# Editing a nanobody against an HTH merR-type domain-containing protein

The target was an HTH merR-type domain-containing protein from unclassified Candidatus Dependentiae.

Target sequence: MAQWLIKEISDLTKVSVRMLHHYDKLGLLKPSVRASNNYRYYSEQDLAKLQQIIALKFFGFGLGQIKNILQKN

Starting nanobody, numbered sequentially along the chain: QVQLQESGGGLVQAGGSLRLSCAKSGRADSIIAVGWFRQAPGKEREFVAAIYLGTDTTNYADSVKGRFTILRDKGMNTAYLQMNSLEPEDTAVYYCAAVVIDSSRGRQRFFWGQGTQVTVSS

The predicted pose of the binder on its target:
Amino acid sequence: MAQWLIKEISDLTKVSVRMLHHYDKLGLLKPSVRASNNYRYYSEQDLAKLQQIIALKFFGFGLGQIKNILQKN
Amino acid sequence: QVQLQESGGGLVQAGGSLRLSCAKSGRADSIIAVGWFRQAPGKEREFVAAIYLGTDTTNYADSVKGRFTILRDKGMNTAYLQMNSLEPEDTAVYYCAAVVIDSSRGRQRFFWGQGTQVTVSS
């Protein structure tokens, strides 16, 4: 299965590393995979969630609203 | 494939009201949100209103809060924008947009209508 370090998913999605750290601190999106080398990776499910975040931000939803929306899943 | 068709635009006096409709058709993936954008002559397209279809959570641009209401009809696959207290600055082409998450890849796809003209005269 595909997995991404923070820089890799940042490049793929054009969401900055700073913003991804912010999402992590907010509990909105966390890298959900811990590898044997103790690095943390974003999973395919994390990428799907990030794409939903991008889409909802496009429609002007605030991050708090988005967090509530995604937690119902 | 999602197809969107706007209707309900027209000429209206300042202070008046219009209701725009956005009919969704075609073989659709799961639509997660629908919204309205507008573009005035010489300006960039700007966000107006959106609704998340899972919970009917809404969001509005500050310029339209309290005057516009986004609604939807589950059974008819139609979204609406009720526009009250219209002002000349609301004159624009209004576009319906929908976002779908492609379930096979978790990627967003955006679909746009052709637009409907709203003209508000004093």

Every structure and effect reported here was computed, not measured.

## G106L

G106, in the nanobody's CDR3, only grazed the target's L47, A48 and Q51. The predicted consequence of G106L was stronger binding, and this variant became the template for further edits.

The leucine rested against the target's L47, while its backbone hydrogen-bonded to Q51. Glycine is flexible and has no side chain to bury, so the gain probably came from adding a hydrophobic contact and steadying the loop beside this helix.

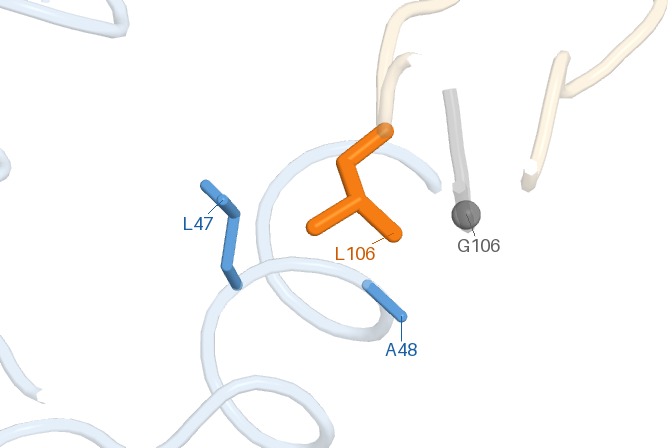
G106L beside the target's L47 and A48, with the old residue in gray, the new side chain in orange and target residues in blue. Here and below, any dashes link polar atoms that lie close in one sampled model; only those that persist from model to model count as bonds in the text.

## T58L

In CDR2, T58 lay at the fringe of the target's F61 and Q65. The T58L mutant had about the same predicted binding, and the template kept its threonine.

Leucine made the same faint contacts. A greasier side chain presumably has little to offer unless it reaches a surface it can cover.

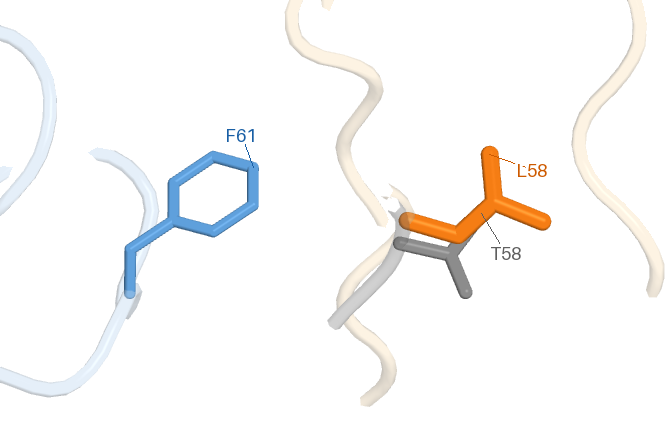
T58L with the target's F61.

## Q108R

Q108 in CDR3 had hydrogen-bonded to the target's Q51 in the starting design, but in the template it just leaned on I54. With the template as the baseline, Q108R raised predicted affinity and was carried forward.

Arginine kept the I54 contact and formed a hydrogen bond to Q51. Its long chain can lie along a hydrophobic residue while its tip donates hydrogen bonds, which likely suited this mixed patch.

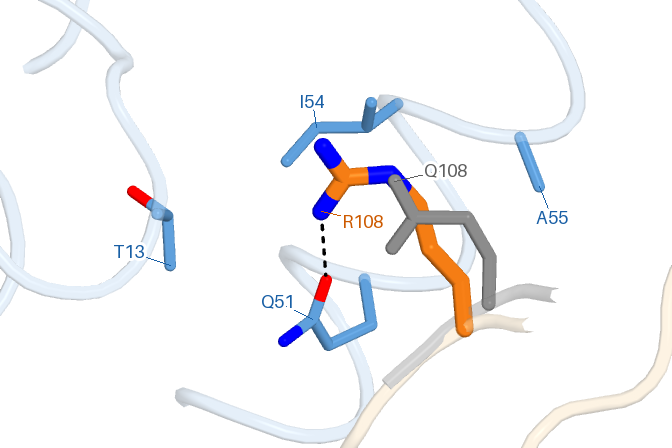
Q108R with the target's T13, Q51, I54 and A55.

## T55V

The template's T55, in CDR2, brushed the target's I69. Changing it to valine preserved modelled binding, and the edit was not adopted.

Valine, which has a methyl where threonine has a hydroxyl, made only glancing contact with the target's K72. The hydroxyl apparently contributed little at this edge of the interface.

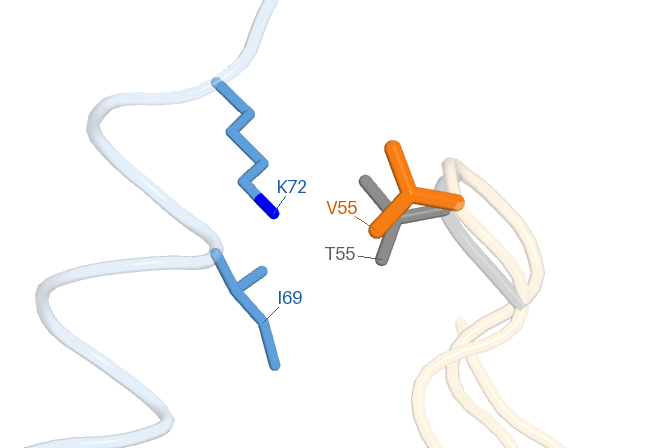
T55V near the target's I69 and K72.

## A50V

A50 in CDR2 sat against the target's F59 and F61. For the A50V mutant, predicted binding was greatly diminished, so alanine stayed.

Valine still touched both rings, and the nanobody's Y52 and F110 gained contacts with the target's F61 and F59, respectively. However, the nanobody's N59 lost its hydrogen bond to the backbone of F59. A branched side chain probably needed more room than was available and shifted the surrounding fit.

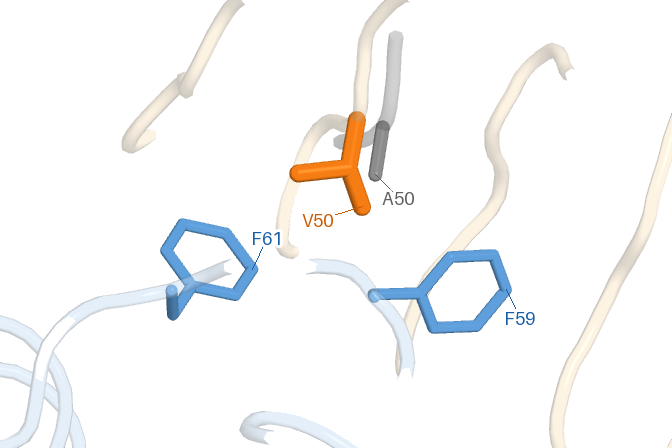
A50V with the target's F59 and F61.

## I101S

I101 in CDR3 lay across the target's Q51 and Q52. Relative to the template, I101S sharply lowered predicted affinity and was dropped.

Serine had no lasting contact with the target. Glutamines have polar tips but also carbon stems that a nonpolar side chain can rest on. Isoleucine seems to have had the shape for that surface, while serine fell short of it.

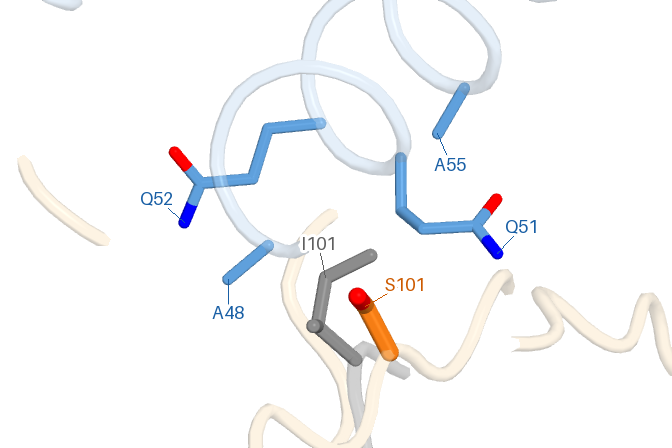
I101S with the target's A48, Q51, Q52 and A55.

## A97Y

At the base of CDR3, A97 touched the target's F59. The computed consequence of A97Y was much weaker binding, and the template was unchanged.

Tyrosine reached both F58 and F59 on the target, but touching more did not help. The nanobody's F37, F47 and V99 already surrounded F59, so an extra ring likely crowded the pocket.

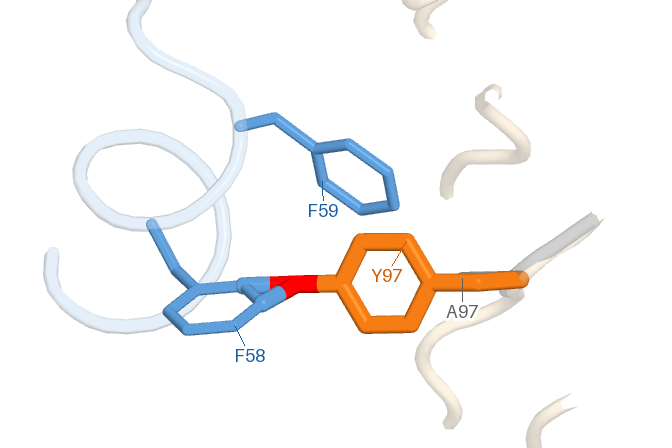
A97Y with the target's F58 and F59.

## V34N

V34 in CDR1 had only marginal contact with the target's F59. Predicted binding was preserved in the V34N mutant, which was not retained.

Asparagine stayed just as peripheral. Side chains at this position typically face the nanobody's core, so an unchanged interface says little about whether the fold would tolerate a polar group there.

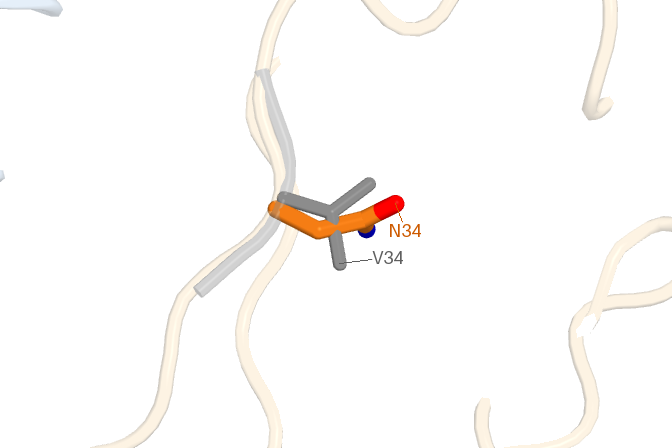
V34N, with no target residue close enough to be drawn.

## A97S

This variant put serine in place of the nanobody's A97, beside the target's F59. It kept predicted affinity at the template's baseline, and alanine remained.

Serine maintained the F59 contact. Taken with the tyrosine result, this suggests that staying small mattered more here than staying strictly nonpolar.

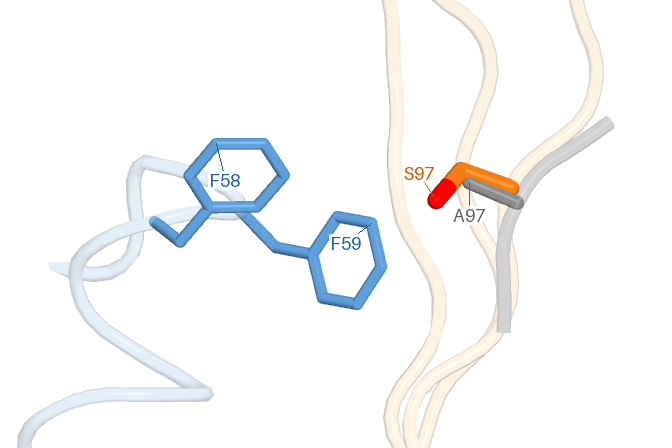
A97S with the target's F58 and F59.

## T55A

Next, the nanobody's T55, which skimmed the target's I69, was shortened to alanine. The modelled result was essentially unchanged binding, and the template kept T55.

Alanine made no consistent contact with the target. With threonine, valine and alanine performing alike, this side chain appeared to carry little of the interface.

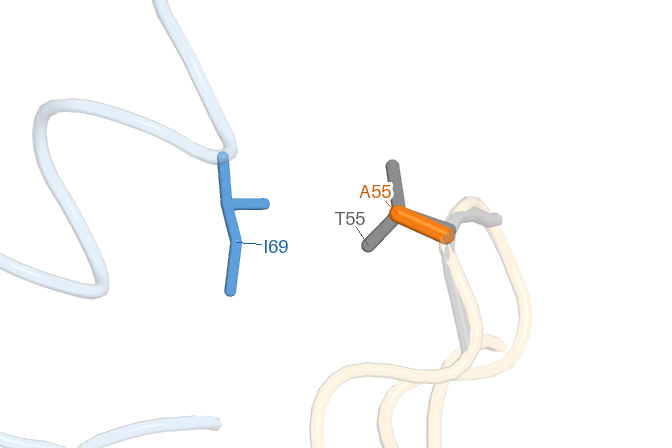
T55A near the target's I69.

## I101F

Phenylalanine replaced the nanobody's I101, the residue covering the target's Q51 and Q52. The mutant's predicted binding was severely diminished, so isoleucine stayed.

The ring touched both glutamines and added the target's A48, so the contacts alone do not explain the loss. Since serine also fared badly, the position probably depended on shape, with a broad, flat ring a poor substitute for a compact, branched chain.

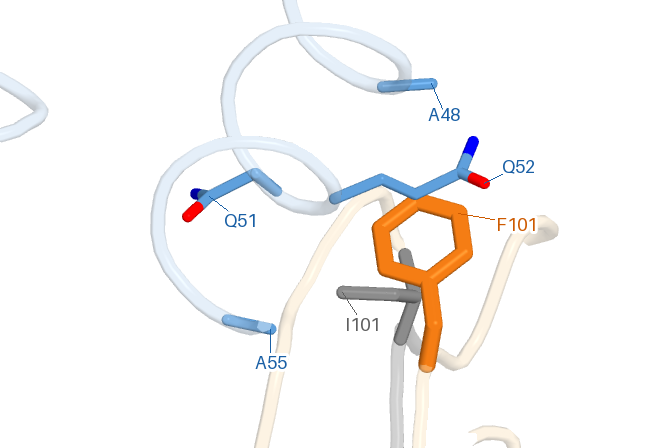
I101F with the target's A48, Q51, Q52 and A55.

## A33P

A33 in CDR1 was another neighbor of the target's F59. Against the template, A33P lowered predicted affinity and was set aside.

Proline touched the target's A55 and L56 as well as F59, but the nanobody's F110 lost its contact with A55. Proline restricts the backbone and removes its amide hydrogen, which may have disturbed the fit enough to outweigh the added contacts.

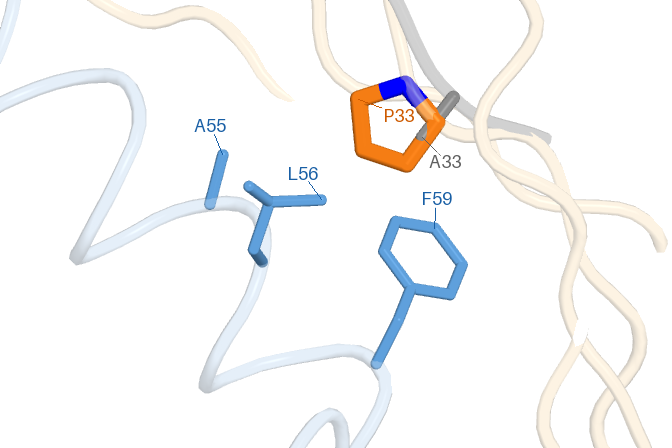
A33P with the target's A55, L56 and F59.

## Y52E

Y52 in CDR2 rested on the target's L56 and I69. The expected consequence of Y52E was stronger binding, and it joined G106L and Q108R in the template.

Glutamate kept those contacts, added the target's F61 and hydrogen-bonded to N73. Nearby, the nanobody's T57 came to lie against F61, and the backbone of its T58 formed a hydrogen bond to the target's Q65. The slimmer side chain may have let CDR2 settle closer, with its carbon stem serving the hydrophobic patch and its carboxylate finding a polar partner.

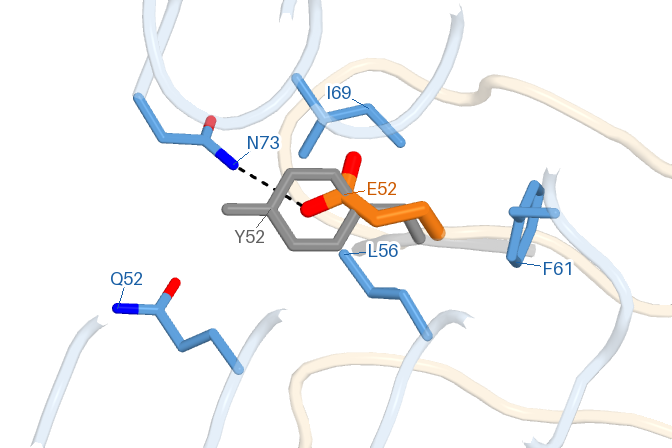
Y52E with the target's Q52, L56, F61, I69 and N73.

## L106V

The nanobody's L106 now touched the target's E44 and L47, with its backbone hydrogen-bonded to Q51. The L106V mutant preserved predicted binding, and leucine remained in the template.

Valine traded E44 for A48 while keeping the L47 contact and the hydrogen bond. The nanobody's I32 also picked up the target's Q52. What leucine and valine shared, and glycine lacked, was probably the useful part: a nonpolar side chain against L47 and a backbone placed to meet Q51.

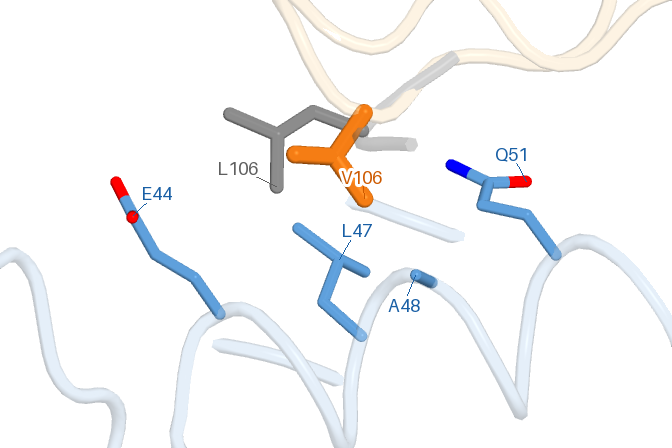
L106V with the target's E44, L47, A48 and Q51.

## A50I

Isoleucine took the place of the nanobody's A50, next to the target's F59 and F61. Compared with the template, it lowered predicted affinity steeply and was discarded.

The new side chain touched both rings, and the nanobody's F110 gained contact with F59. But the nanobody's A33 lost the target's F59, E52 lost L56, and the T58 backbone lost its hydrogen bond to Q65. As with valine, extra bulk seems to have pushed neighboring residues out of place.

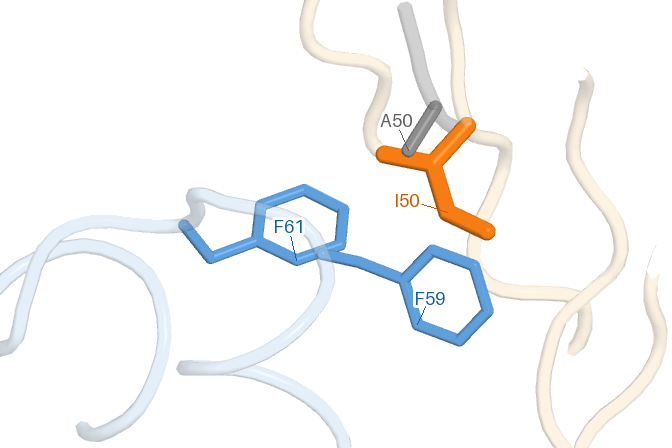
A50I with the target's F59 and F61.

## T57V

T57 in CDR2 lay against the target's F61 and I69. The predicted consequence of T57V was about the same binding, and the template stayed as it was.

Valine kept both contacts. The nanobody's I32 gained the target's Q52 and its T55 gained I69, while E52 lost F61 and the T58 backbone lost its bond to Q65. These gains and losses may have roughly cancelled.

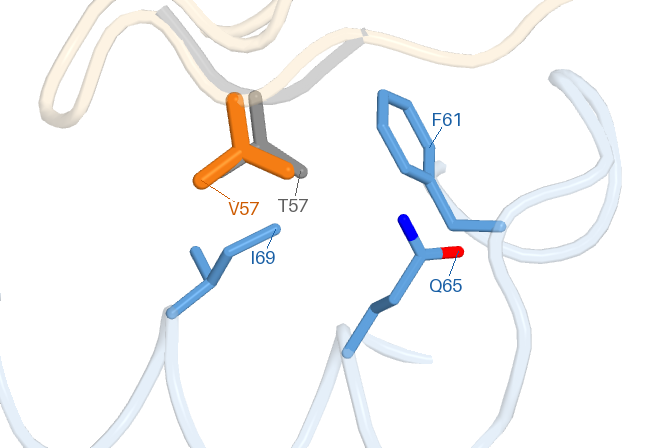
T57V with the target's F61, Q65 and I69.

## F110Y

F110 in CDR3 contacted the target's A55 and F58. Modelled binding was preserved in the F110Y mutant, and the edit was not taken up.

Tyrosine held on to F58 but not A55, while the nanobody's R108 gained contact with the target's Q51. The ring presumably did the main work in both cases, and the hydroxyl found no hydrogen-bonding partner on the target.

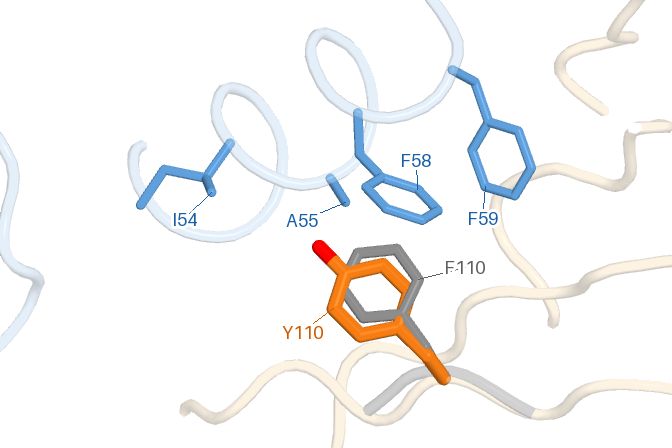
F110Y with the target's I54, A55, F58 and F59.

## The final design

The best design carried G106L, Q108R and Y52E. It was predicted to bind far better than the starting nanobody, and its interface was modelled with confidence.

Final sequence: QVQLQESGGGLVQAGGSLRLSCAKSGRADSIIAVGWFRQAPGKEREFVAAIELGTDTTNYADSVKGRFTILRDKGMNTAYLQMNSLEPEDTAVYYCAAVVIDSSRLRRRFFWGQGTQVTVSS

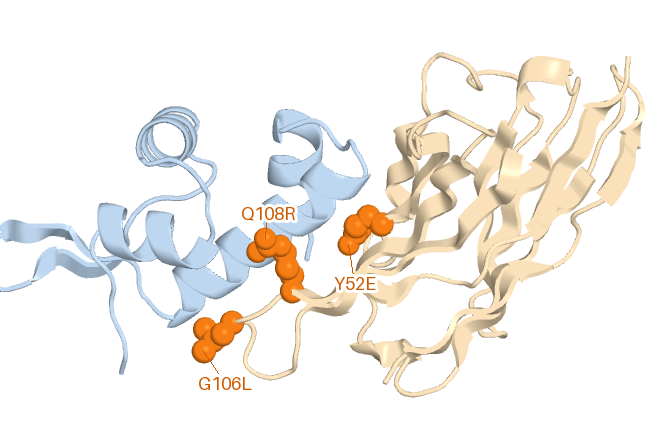
The final complex, with the target in pale blue, the nanobody in pale orange and the side chains that differ from the start as orange spheres.

## What this target wants from a binder

The predictions favor a close-fitting pocket around the target's F58, F59 and F61. The nanobody's F37, F47, V99, F110 and W112 supplied hydrophobic walls, and its N59 hydrogen-bonded to the backbone of the target's F59 and G60. Of those walls only F110 was edited, and it accepted tyrosine. Inside the pocket, small residues were preferred: alanine at nanobody positions 33 and 50, and alanine or serine at 97.

Along the target helix bearing L47, Q51, Q52 and I54, the predictions favor isoleucine at nanobody position 101, leucine or valine at 106, and arginine at 108 to reach Q51. On the CDR2 side, they favor glutamate over tyrosine at 52, where it could lie on the target's hydrophobic patch and bond to N73. The edits tried at nanobody positions 34, 55, 57 and 58 made little difference.

The changes to avoid in the nanobody are branched bulk at 50, a large ring at 97, proline at 33, and a tiny or aromatic side chain at 101. Several of these touched more of the target and still weakened predicted binding, so a new contact is most promising where there is room for it.